# Mutations in a minibinder against a Streptomyces RidA family protein

Target, a RidA family protein from Streptomyces: MSSDAVRRISSGGPYEDAIGYSRAVRLPNGLVLVSGCTAADGGGPYDQAVAAFGVAFDALAQAGLGPEHVVRTRMYITHARDVDDVGRAHKELFDAVRPAASMIIVSGFVDPGMVVEVEVEAFGPVGEESA

Starting minibinder: RRVRPEVLAAIDPNGRPVDPARVRAYPLAADEDNAVIAFIRPSPDGRGERAAQQTVDLRALRFDADDAAVATIRVRGYRVRARLTLLN

All structures and binding effects described here were predicted by computation, and none was measured in a laboratory.

## Y26D

The first variant carried Y26D, and its predicted effect was negative. In the starting design, Y26 on the binder's second strand lay against target F57 and P67. Aspartate replaced that broad ring with a short, charged group, probably a poor partner for a nonpolar surface near the target's acidic D58. The variant could not be placed reliably on the target and was dropped.

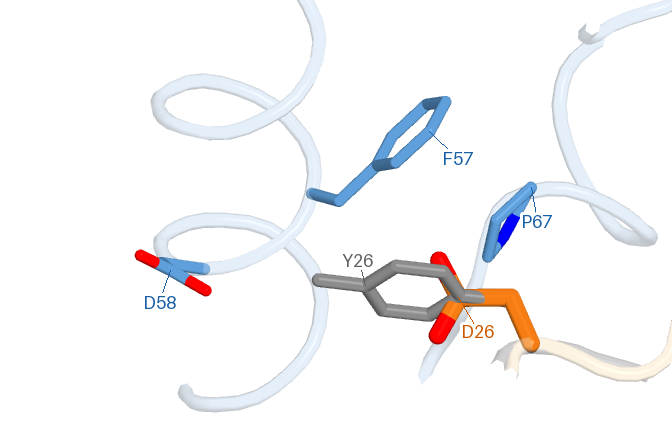
Y26D laid onto the earlier design's pose, with the old side chain gray, the new one orange, and target F57, D58 and P67 blue. Dashes in these pictures mark polar contacts in a single prediction; the discussion ignores those that don't recur across predictions.

## I40L/E49Y/A51M

Combining I40L/E49Y/A51M also had a negative predicted effect. Binder I40, on the third strand, had nestled against target V50, F57 and L93. On the fourth strand, binder A51 had shared V50 and L93, while E49 only grazed the target. Reshaping one nonpolar side chain and enlarging its neighbor may have crowded this patch, but no dependable binding geometry emerged, and no single mutation could be blamed.

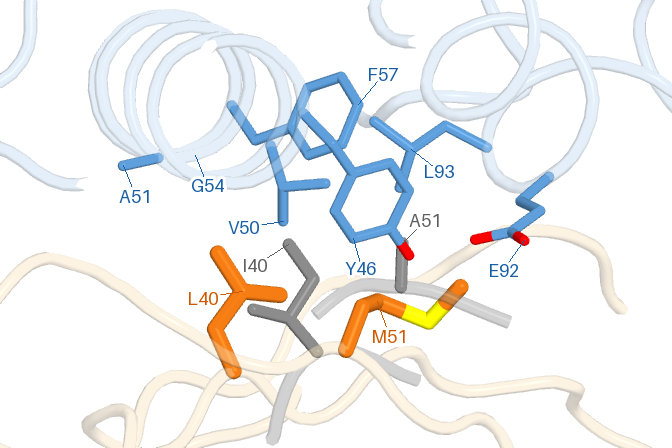
Binder A51M and I40L with target Y46, V50, F57 and L93.

## L28F/G48A

For L28F/G48A, the predicted effect was negative relative to the start. Binder L28, on the second strand, had contacted target P67, A96 and V97, and the loop residue G48 had brushed target D47. Phenylalanine added bulk and alanine restricted the loop backbone, either of which might explain why the variant's position on the target became uncertain.

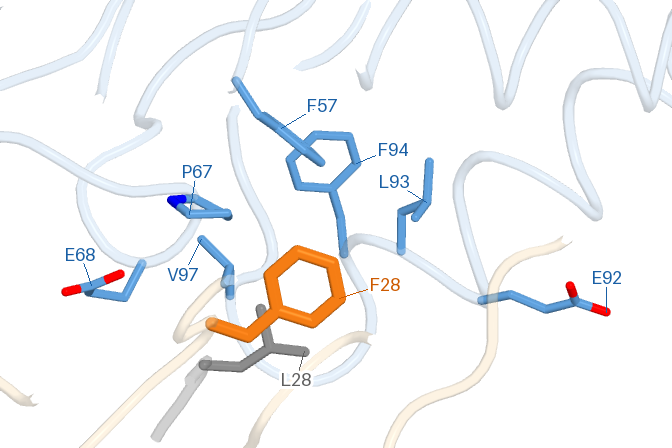
L28F among target residues including F57, P67, L93 and V97.

## L28F/R50K/R76W

The next variant, L28F/R50K/R76W, gave a negative predicted effect. Besides enlarging L28, it altered binder arginines that had formed salt bridges, R50 with target D47 and R76 with target E92. Lysine kept the charge with less reach, whereas tryptophan removed it. Without a trustworthy model of the complex, these possible costs could not be separated.

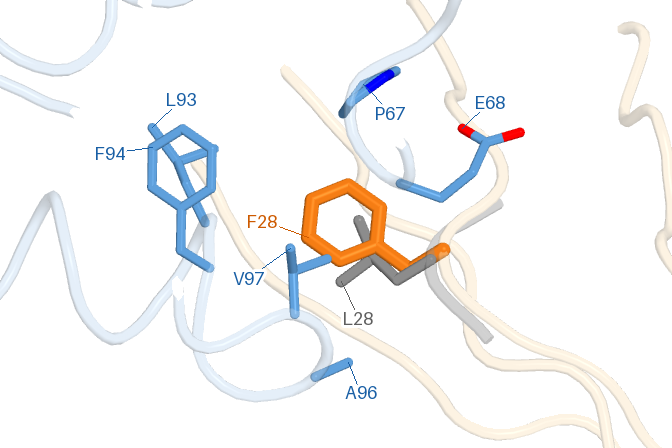
L28F with target P67, E68, L93, F94, A96 and V97.

## Y26Q/I40M/A52V

Together, Y26Q/I40M/A52V were predicted to have a negative effect. Binder Y26 and I40 had both leaned on target F57, while A52 had made only marginal contact with target E92. Exchanging a ring and a branched side chain for flexible ones plausibly loosened the fit around F57, although the new arrangement was too uncertain to confirm this.

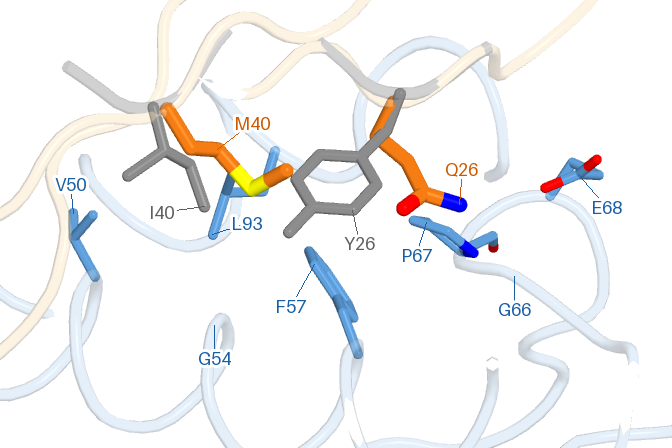
I40M and Y26Q laid onto the earlier design's pose, near target V50, F57, P67 and L93.

## L28F

Tested alone, L28F had a negative predicted effect. The binder no longer took up a well-defined position, suggesting that the space beside target P67, A96 and V97 suited leucine better than a rigid aromatic ring. This mutation could therefore have accounted for both earlier setbacks that included it, though its companions were not shown to be harmless.

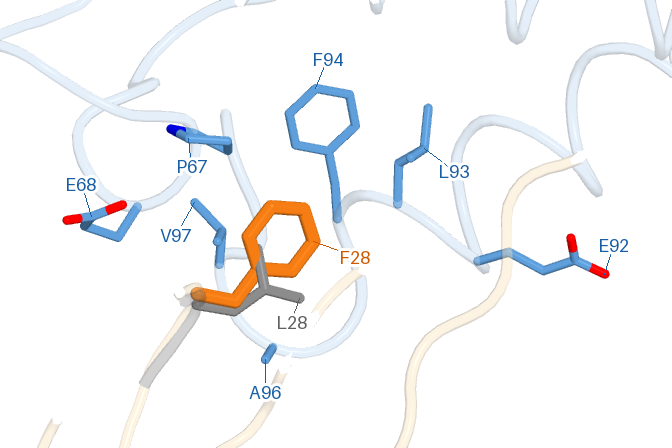
L28F beside target residues including P67, F94, A96 and V97.

## L28V

With L28V, the predicted effect was about neutral. Valine kept the contacts with target A96 and V97 but no longer reached P67. Elsewhere, binder Y26 gained a hydrogen bond to target D58 and binder P27 met target E68, while binder Q53 lost its hydrogen bond to the backbone of target K91. The site seemed to tolerate a smaller aliphatic residue, but the starting design remained the best design so far.

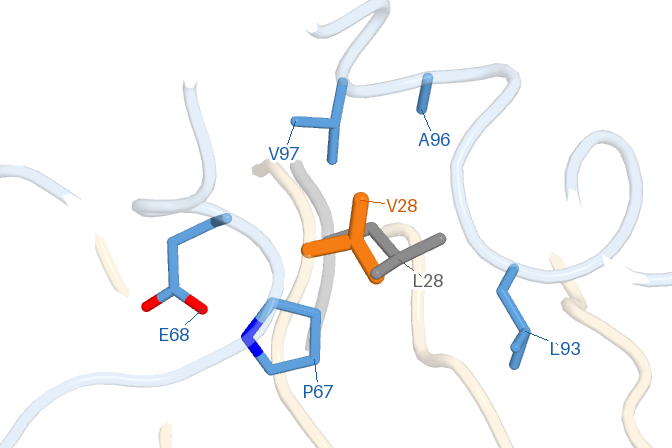
L28V with target P67, E68, L93, A96 and V97.

## R24L/E49Y

A negative predicted effect followed from R24L/E49Y. Binder R24, on the second strand, had formed a salt bridge with target D58, which leucine could not supply. Binder E49 had only skimmed target Y46, D47, V50 and A51. Losing the charge pair was a plausible cause, but the binding mode was unresolved, and the bulky tyrosine may also have contributed.

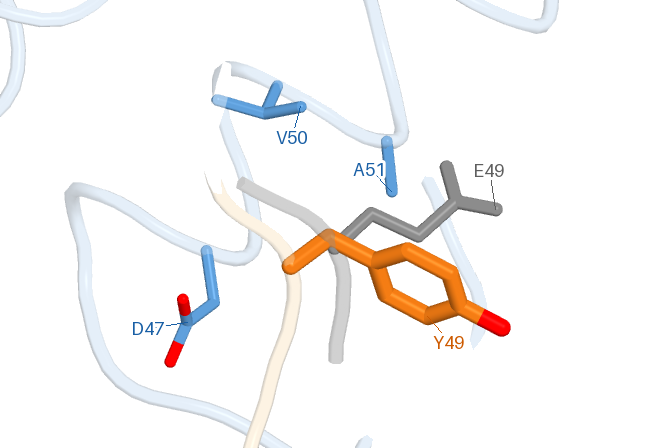
E49Y beside target D47, V50 and A51.

## A38Q

The single mutation A38Q was negative in its predicted effect. Binder A38, on the third strand, had made only glancing contact with target L93, yet with glutamine there the binder had no reliable placement. The position may have offered too little room for a longer, polar side chain. Sparse contact did not mean that a residue was free to change.

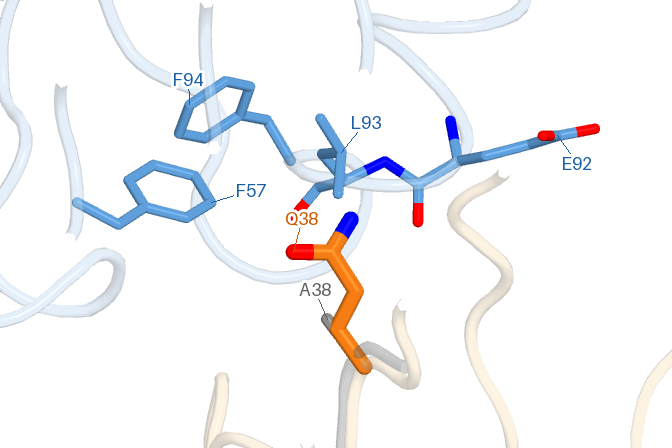
A38Q laid onto the earlier design's pose, with target F57, E92, L93 and F94.

## I40A

Shortening a side chain through I40A produced a negative predicted effect. Isoleucine had spanned target V50, F57 and L93, and alanine's lone methyl group probably left that hydrophobic patch poorly covered. No convincing complex was obtained, consistent with binder I40 acting as an anchor.

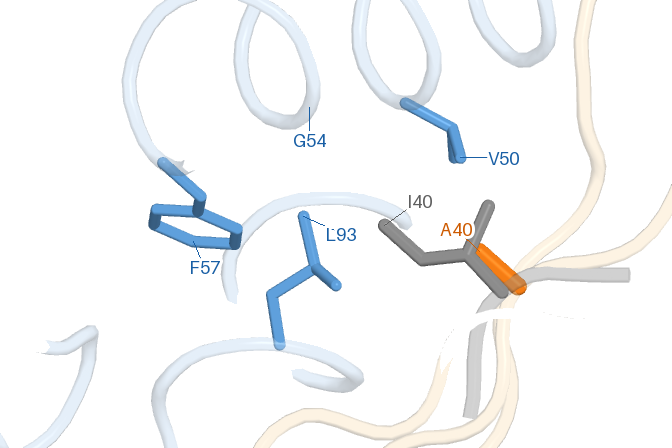
I40A facing target V50, G54, F57 and L93.

## A51F/R76Q

The predicted effect of A51F/R76Q was negative, so the starting design stayed in place. Binder A51 had sat against target V50 and L93, with its backbone hydrogen-bonded to target Y46. Phenylalanine may have been too large for so close an approach, while glutamine could not preserve the salt bridge from binder R76 to target E92. The poorly defined complex left both explanations open.

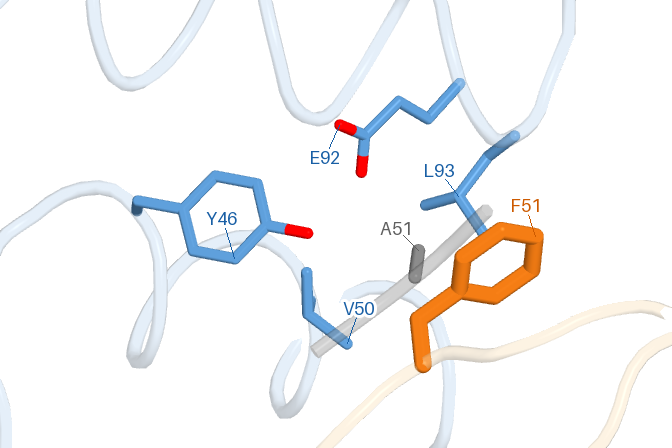
Binder A51F with target Y46, V50, E92 and L93.

## R47K/A51S/R74D

The variant R47K/A51S/R74D had a positive predicted effect and became the best design so far. Binder S51 kept alanine's contacts and added hydrogen bonds to target Y46 and E92. Binder K47 stayed at the fringe of the interface, and position 74 had no consistent target contact before or after.

Elsewhere, hydrogen bonds appeared from binder Y26 to target D58, from binder S43 to target D47, and between the backbones of binder E49 and target D47. Binder V36, Q53 and R76 lost their links to target A96, K91 and E92, respectively. Serine's small size and hydroxyl group offered a likely explanation for the gain, but it was never tested alone.

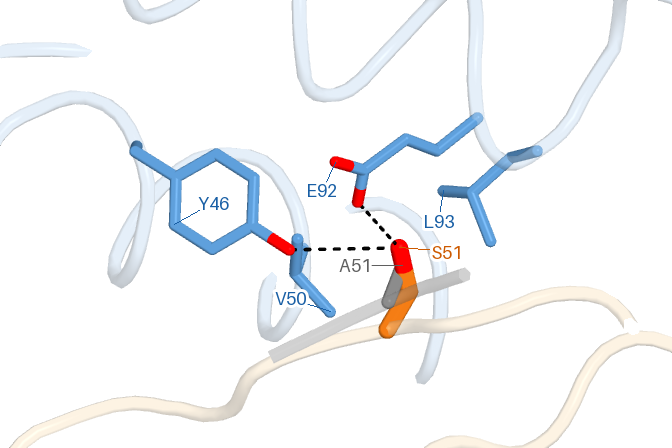
Binder A51S with target Y46, V50, E92 and L93.

## R4A/Y26V/S43I

Adding R4A/Y26V/S43I to that design had a strongly negative predicted effect. Valine removed the binder's Y26 ring from target F57 and P67, along with the hydroxyl that could bond to D58. Isoleucine likewise removed the hydroxyl of S43, a partner of target D47. Binder R4 had scarcely met the target's C-terminal tail, so the other mutations seemed likelier causes, although the variant's own contacts could not be established.

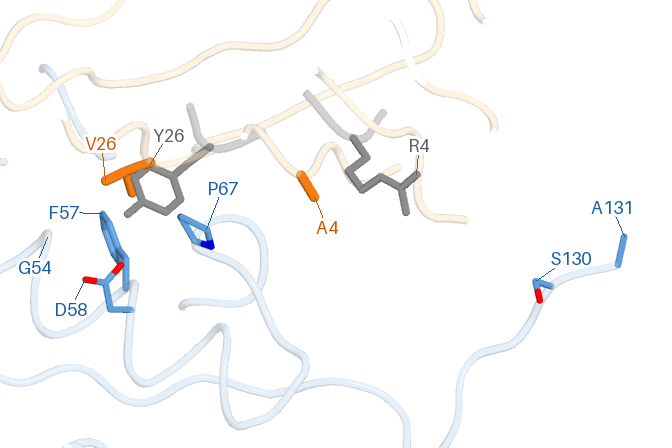
Y26V and R4A with target F57, D58, P67, S130 and A131.

## R41Y/Y78W

For R41Y/Y78W, the predicted effect was positive, and both mutations were carried forward. Neither binder position, on the third and sixth strands respectively, made sustained contact with the target before or after. The salt bridge between binder R76 and target E92 returned, perhaps through a subtle change in the binder's own structure. Contacts at the mutated positions did not explain the improvement.

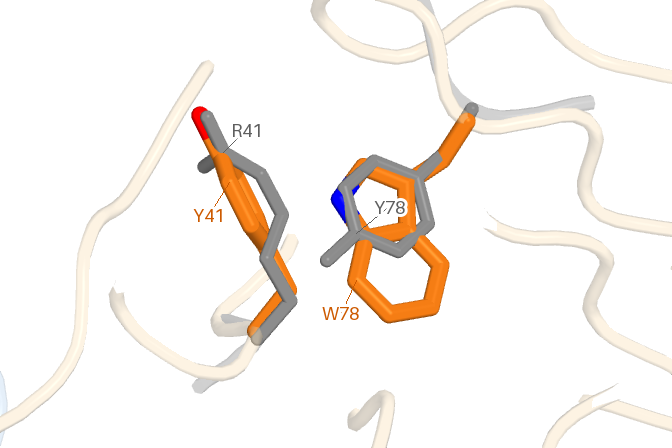
R41Y and Y78W, with no target residue near enough to be drawn.

## P27Y/R50T

Against the updated design, P27Y/R50T showed a negative predicted effect. Binder Y27 rested on target E68, as proline had. Binder T50 still touched target Y46 and formed a hydrogen bond to it, and arginine's unfavorable proximity to target R88 was gone. However, the salt bridge to target D47 was lost as well.

Binder E49 also lost its backbone bond to that aspartate, binder D45 brought a like charge close to it, and binder L28 parted from target A96 and V97. This pattern suggested that R50 had helped hold the interface together, though its role was not isolated.

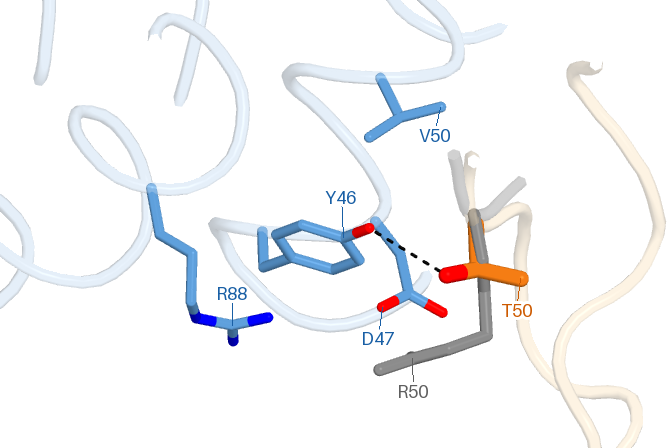
R50T with target Y46, D47, V50 and R88.

## P27F

On its own, P27F yielded a positive predicted effect and joined the best design so far. Phenylalanine lay against target E68 just as proline had, so the contacts offered no clear reason. The ring may have covered more of the glutamate's side chain, or removing proline may have relaxed the second strand. The benefit from a residue so similar to tyrosine also pointed toward R50T as the liability in the previous variant.

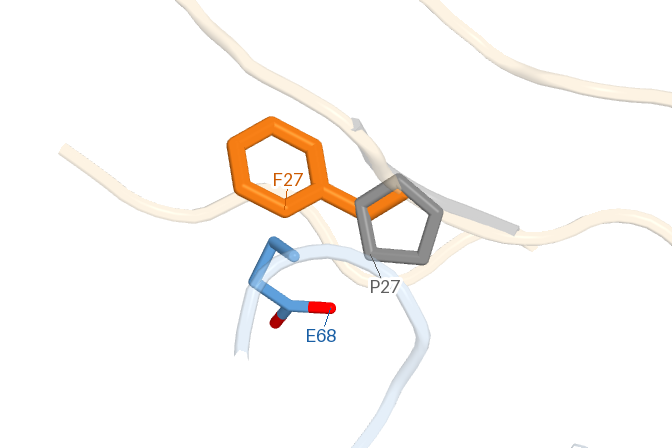
P27F beside target E68.

## R24K/Y26D

The pair R24K/Y26D brought a large negative predicted effect. Binder R24 had touched target G54 and paired with D58, while binder Y26 had covered target F57 and P67 and hydrogen-bonded to D58. No credible binding arrangement remained. Because Y26D had already been unfavorable alone, it was the likelier cause, and whether lysine could replace R24 stayed unknown.

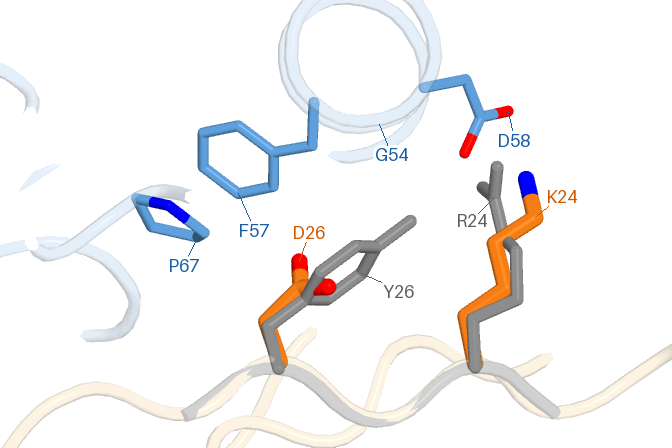
Y26D and R24K laid onto the earlier design's pose, with target G54, F57, D58 and P67.

## R50N/Q53D

With R50N/Q53D, the predicted effect was strongly negative. Asparagine could not reproduce the salt bridge from binder R50 to target D47. Binder Q53 had hydrogen-bonded to the backbone of target E92, and aspartate lacked its donor group while adding negative charge near target E92 and D95. Both mutations probably suited this acidic surface poorly, though the variant's placement was too doubtful to show how.

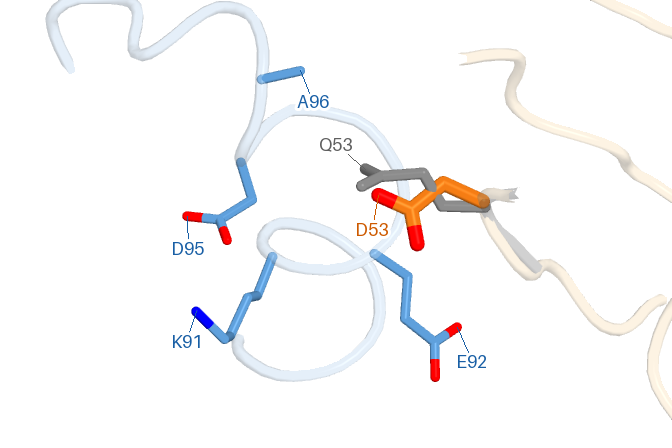
Q53D with target K91, E92, D95 and A96.

## The final design: P27F/R41Y/R47K/A51S/R74D/Y78W

The best design overall carried P27F/R41Y/R47K/A51S/R74D/Y78W. Their combined predicted effect relative to the start was strongly positive, and the interface was modelled with confidence.

Final sequence: RRVRPEVLAAIDPNGRPVDPARVRAYFLAADEDNAVIAFIYPSPDGKGERSAQQTVDLRALRFDADDAAVATIDVRGWRVRARLTLLN

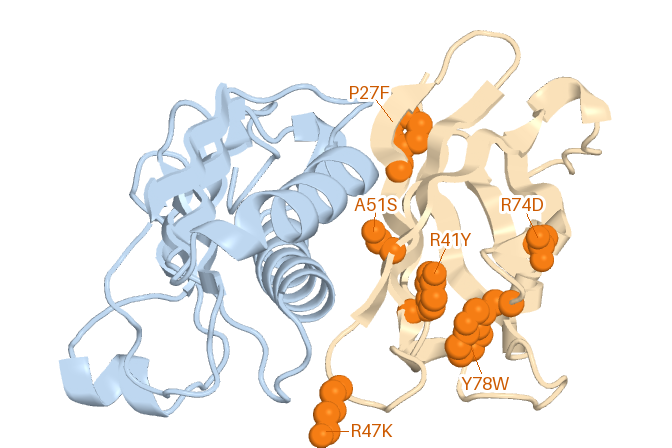
The whole final complex, with the target pale blue, the binder pale orange, and side chains that differ from the start as orange spheres.

## What the predictions favored against this target

The predictions favored a closely fitted nonpolar center. Binder Y26 supplied an aromatic ring for target F57 and P67, and binder I40 a branched hydrophobic group for target V50, F57 and L93. Binder position 28 suited leucine or valine against target A96 and V97. Phenylalanine at binder position 27, beside target E68, was the only mutation shown to help by itself.

Around that center, the favored designs met the target's acidic residues with positive charges and hydrogen bonds. Binder R2, R24, R50 and R76 paired with target E68, D58, D47 and E92, respectively, although none of these arginines was varied alone. Binder S43 bonded to target D47, binder Q53 to the backbone of target E92, and the small, polar S51 to target Y46 and E92.

The clearest changes to avoid were aspartate at binder position 26, phenylalanine at 28, glutamine at 38 and alanine at 40, each predicted to be unfavorable alone. Combined variants argued more tentatively against bulky residues at 51, an acidic residue at 53, and giving up the arginines at 24 and 50.